# Reading a nanobody interface with a Trm112 family protein

The target, a Trm112 family protein from Candidatus Nitrosotenuis sp.: MNKKMMDMLVCPIDKHFPLELIEIKSKQDIVMEGALFCVKCARFYPIIEEIPIMLPDELRDKKQDMDFLKNNKNTLPQKIIKDAKPWHL

The starting nanobody (VHH): QVQLQESGGGLVQPGGSLTLSCAASGYIDSNTWMGWFRQAPGKENEGVAAIFVGSGRTTYADSVKGRFTISRDNAKDTVYLRMNSLKPEDTAIYYCASIGLALPGEPDYTYWGQGTQVTVSS

Residues are numbered sequentially along each chain, not by an antibody scheme. The nanobody's CDR3 lies against target Met5, Met8, Leu9, Val10 and Pro12. CDR1 and CDR2 meet a hydrophobic patch of target Ile48, Ile51, Ile53 and Leu55, bordered by Glu49 and Gln64, while the framework reaches the stretch from Pro56 to Asp61.

All structures and binding effects described here are computed, not measured. Each mutant is built on the current lead, initially the starting nanobody, and compared with it. Substitutions always refer to the binder.

## Around target Ile51

What does Arg57→Trp do in CDR2, where the arginine lies against target Ile48 and Ile51, forms a salt bridge with Glu49 and hydrogen-bonds to Gln64?

The calculation rates the mutant about level with the current lead, which stays. Tryptophan touches all four target residues but makes neither polar bond. Its broad nonpolar surface may offset their loss.

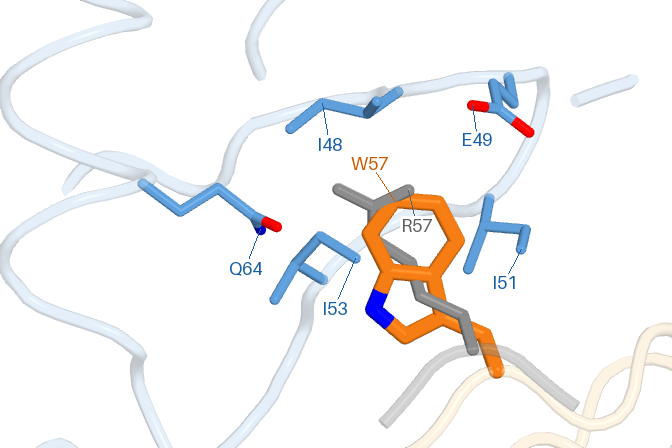
Arg57→Trp beside target Ile48, Glu49, Ile51, Ile53 and Gln64, with the old side chain gray, the new one orange and target residues blue. Throughout, dashed lines are the polar contacts of just the one model drawn; a bond that most other predictions lack is treated as absent in the text.

How does Trp33→Phe/Leu101→Ile fare, given that Trp33 in CDR1 covers target Ile51, Ile53 and Leu55, and Leu101 in CDR3 meets Met5 and Leu9?

It is neither favored nor disfavored, and is not kept. Phe33 retains target Ile51 and Leu55 but loses Ile53, while Ile101 moves to Met8. Both substitutions preserve hydrophobic character, which may explain the tolerance, though opposing effects could also cancel.

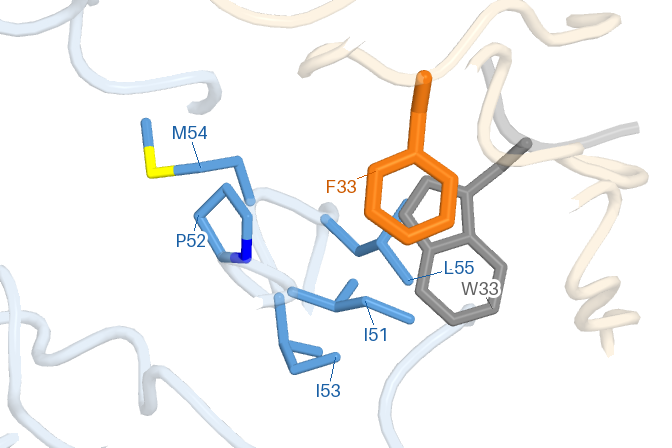
Trp33→Phe with target Ile51, Pro52, Ile53, Met54 and Leu55.

Ser55 in CDR2 only grazes target Ile51. What follows from Ser55→Asn?

The prediction is essentially unchanged, so serine stays. Asparagine rests more fully against Ile51, but a polar amide probably gains little from a hydrocarbon neighbor.

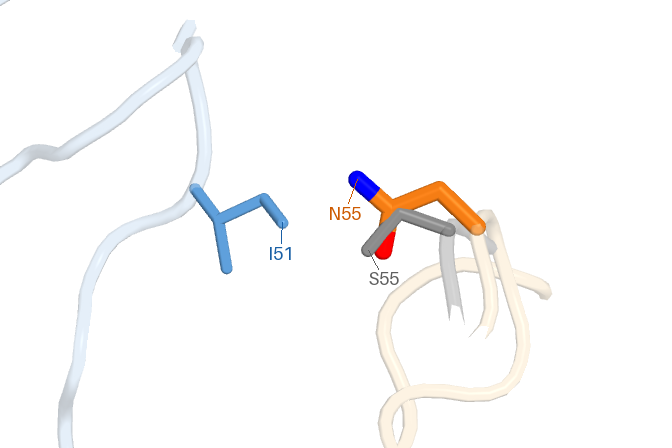
Ser55→Asn next to target Ile51.

## CDR3 and its partners across the interface

What is the effect of Leu103→Trp, at a CDR3 position that leans on target Met8?

The calculation shows no real preference, and the current lead stands. Tryptophan also contacts only Met8, so its extra bulk apparently finds nothing more to cover.

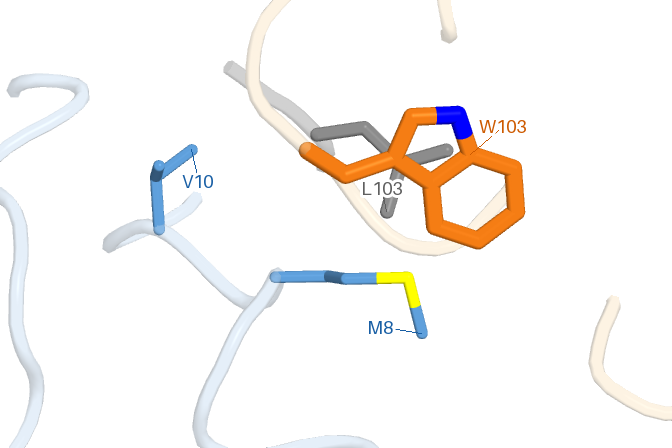
Leu103→Trp near target Met8 and Val10.

Leu101 sits against target Met5 and Leu9. How does Leu101→Phe compare?

This mutant is favored by the calculation and becomes the current lead. The pose shifts, and Phe101 meets target Met8. Binder Trp33 gains a hydrogen bond to the backbone of target Pro52 and binder Asp29 reaches Met5, while some framework contacts with target Glu58 and Leu59 disappear. An aromatic ring suits flexible methionine side chains, but the benefit may lie in how the whole nanobody settles.

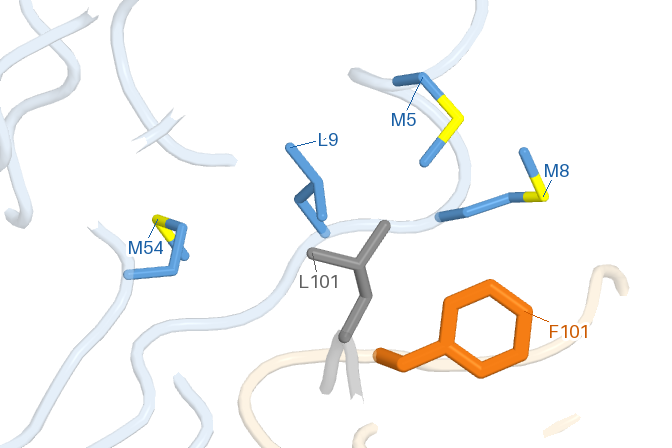
Leu101→Phe among target Met5, Met8, Leu9 and Met54.

In this pose, Tyr109 in CDR3 just brushes target Val10. What comes of Tyr109→Met?

It is disfavored, and tyrosine stays. Methionine has no lasting target contact, and binder Asp29 loses target Met5. So little direct contact is involved that an effect on loop shape is plausible, but the contacts do not settle it.

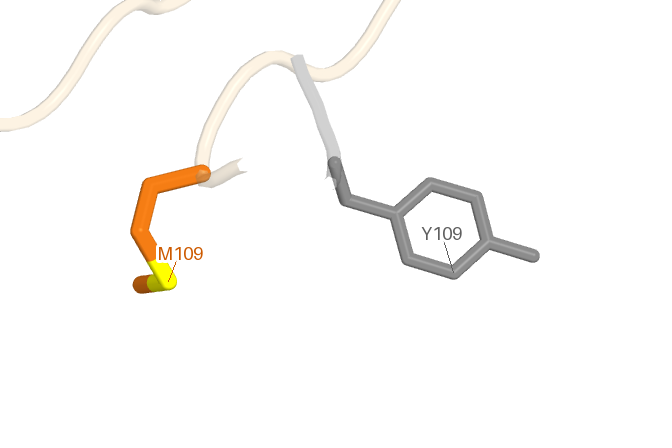
Tyr109→Met, with the old binder laid onto the new pose and no target residue close enough to draw.

What happens with Arg57→Tyr/Phe101→Leu, when Arg57 now hydrogen-bonds to target Gln64 and Phe101 rests on Met8?

The calculation disfavors the pair, which is dropped. The pose shifts, with Tyr57 keeping the Gln64 bond and adding Ile51 and Ile53, and Leu101 meeting Met5, Leu9 and Met54. Binder Trp33 loses its bond to target Pro52. Undoing the favored phenylalanine is a likely cost, although the tyrosine's own effect cannot be separated.

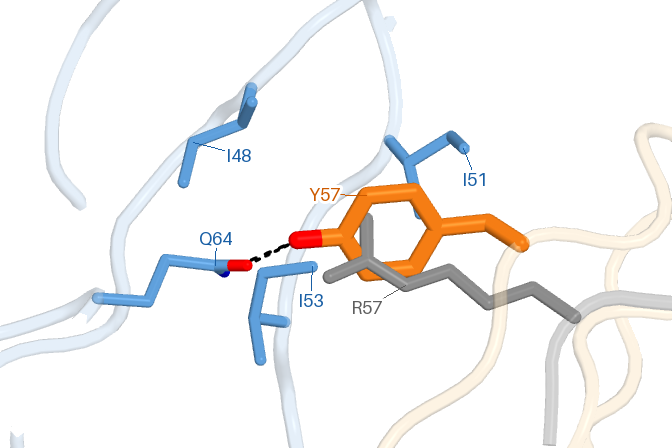
Arg57→Tyr with target Ile48, Ile51, Ile53 and Gln64.

In CDR3, Gly100 skims target Met8, Leu9 and Val10, and Ala102 shares a backbone hydrogen bond with Met8. How does Gly100→Gln/Ala102→Leu turn out?

This mutant is disfavored and set aside. Gln100 makes no stable contact, and Leu102 only grazes Met8 and Val10. The backbone bond passes to binder Leu103, and Phe101 loses Met8. Larger side chains seem to displace the loop, though either substitution could be responsible.

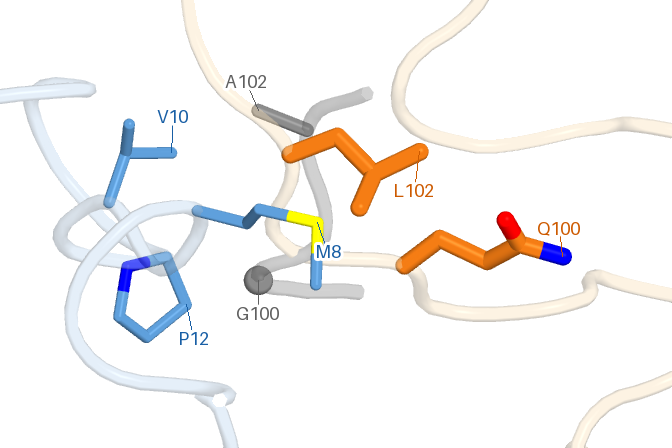
Gly100→Gln/Ala102→Leu near target Met8, Val10 and Pro12.

And what of Gly100→Pro alone, at that same light contact with target Met8, Leu9 and Val10?

The calculation strongly disfavors it, so glycine remains. Proline holds no steady contact, the pose shifts, and binder Phe101 trades target Met8 for Leu9. Two salt bridges appear elsewhere without rescuing the mutant. Glycine probably allows a backbone shape or close approach that proline, and perhaps glutamine, cannot match.

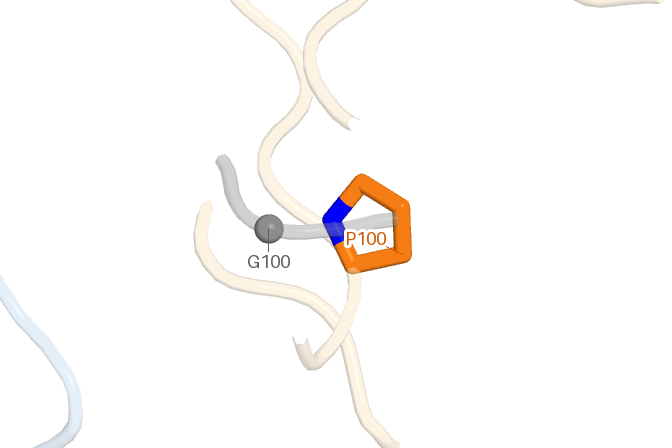
Gly100→Pro, with the old binder laid onto the new pose and no target residue within drawing range.

## The hydrophobic patch and the CDR3 tip

Trp33 now spans target Ile51, Ile53, Met54 and Leu55 and hydrogen-bonds to the Pro52 backbone. What does Trp33→Ile do?

It is heavily disfavored and is not carried forward. The mutant cannot be placed reliably on the target, so there are no new contacts to read. Since phenylalanine is tolerated here in a double mutant, the patch seems to need a broad, flat ring more than hydrophobicity alone.

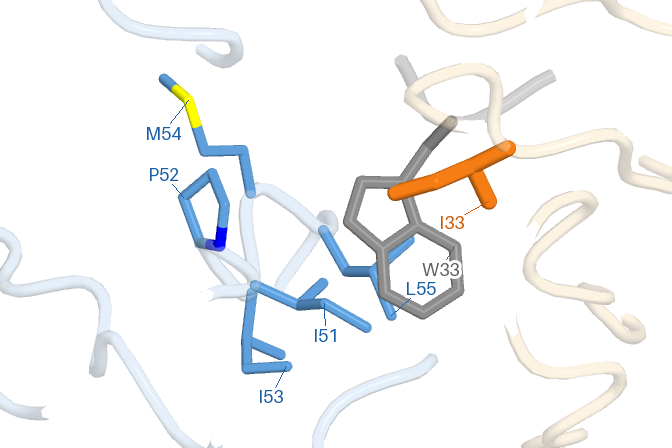
Trp33→Ile with target Ile51, Pro52, Ile53, Met54 and Leu55.

Pro104 in CDR3 touches target Met8. What does the calculation make of Pro104→Arg?

It favors the mutant, which becomes the current lead. In a shifted pose, Arg104 lies along target Met8, Val10 and Phe17, hydrogen-bonds to the Asp7 backbone and makes a backbone-to-backbone bond with Met8. Binder Phe37 and Ala50 regain target Leu59, while Trp33 loses its Pro52 bond. Replacing proline frees a backbone NH and supplies a long side chain, both of which probably help.

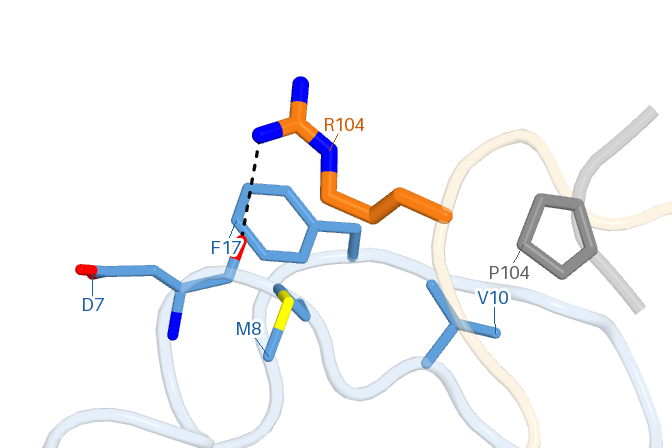
Pro104→Arg with target Asp7, Met8, Val10 and Phe17, the old binder laid onto the new pose.

How is Phe52→Tyr received, where the CDR2 ring presses against target Ile51?

The substitution is disfavored, and phenylalanine stays. Tyrosine keeps the same contact, so the contacts offer no explanation. One possibility is that its hydroxyl is shielded from water without finding a partner.

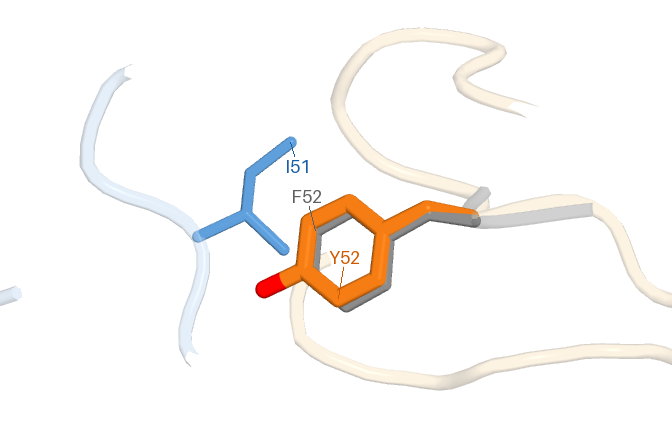
Phe52→Tyr against target Ile51.

Thr59 in CDR2 hydrogen-bonds to the backbone of target Leu59 and touches Asp61, while Arg104 engages Asp7, Met8, Val10 and Phe17. What results from Thr59→Leu/Arg104→Tyr?

The pair is disfavored by the calculation, leaving the current lead in place. The binder's new leucine still touches target Asp61 but loses the hydrogen bond. Tyr104 keeps the packing and the Met8 backbone bond but not the bond to Asp7. Either lost bond, or both, could account for the decline.

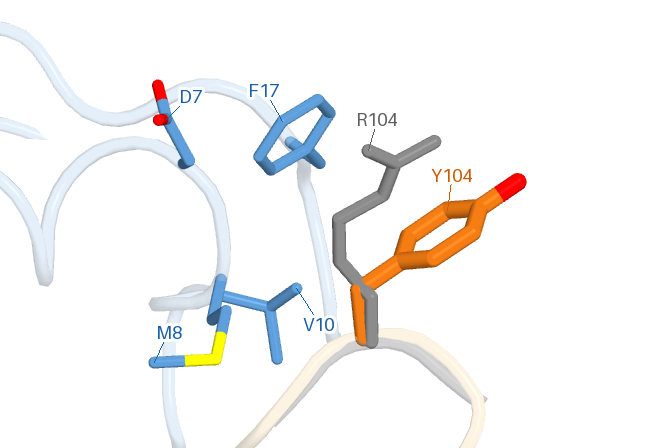
Arg104→Tyr with target Asp7, Met8, Val10 and Phe17.

## The CDR3 flank and the Ile51 patch

Glu106 in CDR3 makes only glancing contact with target Lys15. What does Glu106→Trp bring?

The calculation disfavors it, and glutamate is retained. Tryptophan finds no consistent partner on the target. The mutant may give up a weak charge attraction while leaving a large hydrophobic ring exposed.

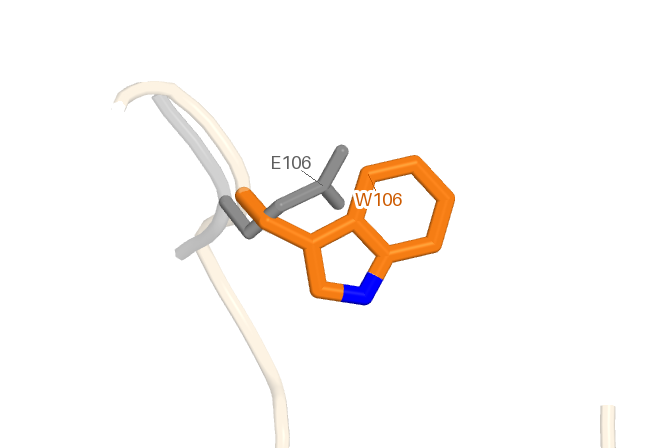
Glu106→Trp, with no target residue near enough to be drawn.

In the current lead, Arg57 contacts target Ile48 and Ile51 and bonds with Glu49 and Gln64, while Tyr109 rests on Pro12 and hydrogen-bonds to its backbone. How does Arg57→Tyr/Tyr109→His fare?

The calculation favors this mutant, and both substitutions enter the current lead. Tyr57 gives up the salt bridge but covers target Ile48, Glu49, Ile51, Ile53 and Gln64, still hydrogen-bonding to Gln64. His109 has no steady target contact. Tyrosine's combination of ring and hydroxyl is an appealing explanation, but neither substitution is tested alone, and Tyr57 also appears in the disfavored pairing with Leu101.

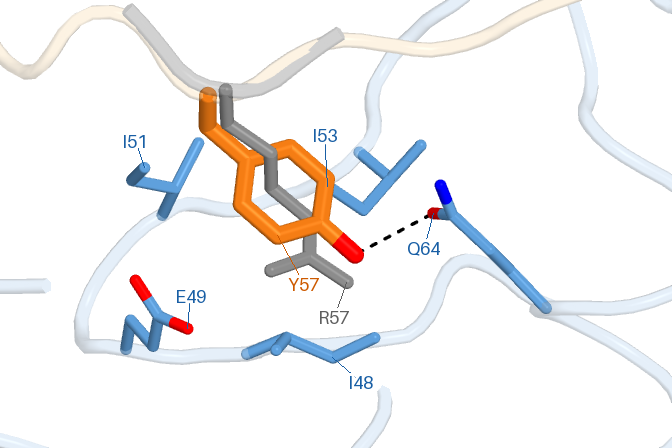
Arg57→Tyr among target Ile48, Glu49, Ile51, Ile53 and Gln64.

What is the outcome of Trp33→Asp/Ser55→Thr, with Trp33 covering target Ile51, Ile53 and Leu55, and Ser55 at the fringe of Ile51?

It is strongly disfavored and discarded, and no dependable bound arrangement emerges. The substitutions are not separated, but the earlier isoleucine result points to position 33. A small, charged aspartate is a poor match for this hydrophobic patch.

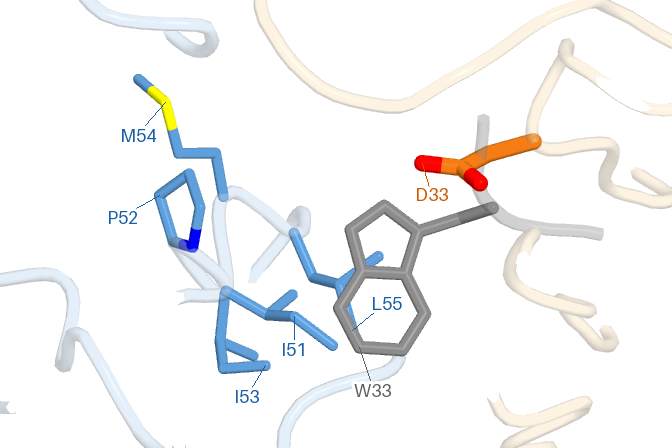
Trp33→Asp with target Ile51, Pro52, Ile53, Met54 and Leu55.

## What this target wants from a binder

The best design carries Arg57→Tyr/Leu101→Phe/Pro104→Arg/Tyr109→His: QVQLQESGGGLVQPGGSLTLSCAASGYIDSNTWMGWFRQAPGKENEGVAAIFVGSGYTTYADSVKGRFTISRDNAKDTVYLRMNSLKPEDTAIYYCASIGFALRGEPDHTYWGQGTQVTVSS

The calculation strongly favors it over the starting nanobody and models its interface with confidence.

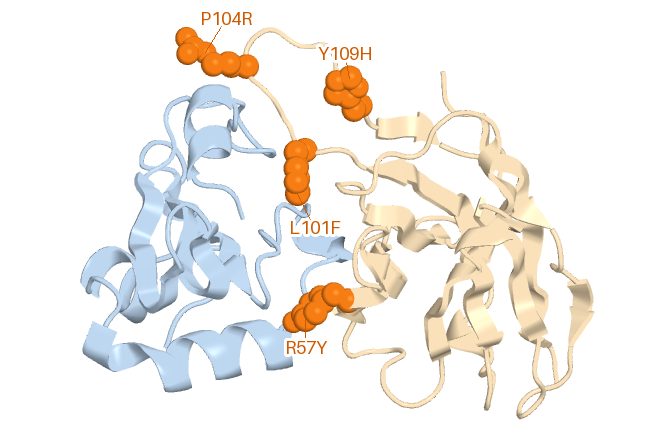
The final complex, with the target pale blue, the binder pale orange and side chains that differ from the start as orange spheres.

The predictions favor aromatic cover for the patch around target Ile51, Ile53 and Leu55, supplied by binder Trp33, Phe52 and Tyr57. Position 57 accepts several large side chains, and its salt bridge to target Glu49 appears dispensable.

In CDR3, they favor glycine at 100, phenylalanine at 101 and arginine at 104. In the final model, Phe101 sits among target Met5, Leu9, Pro52 and Met54, and Arg104 lies against Met8 and Phe17. The backbones of binder Ala102 and Arg104 bond to target Val10 and Met8, respectively. Along the other edge, binder Thr59 hydrogen-bonds to the backbone of target Leu59 and binder Lys65 pairs with target Asp61, though neither is tested alone.

The predictions argue most strongly against losing the aromatic ring at 33 or placing proline at 100. They also disfavor tyrosine at 52, tryptophan at 106, methionine at 109 and enlarging 100 and 102 together. Extra bulk at 55 or 103 brings no predicted gain in binding.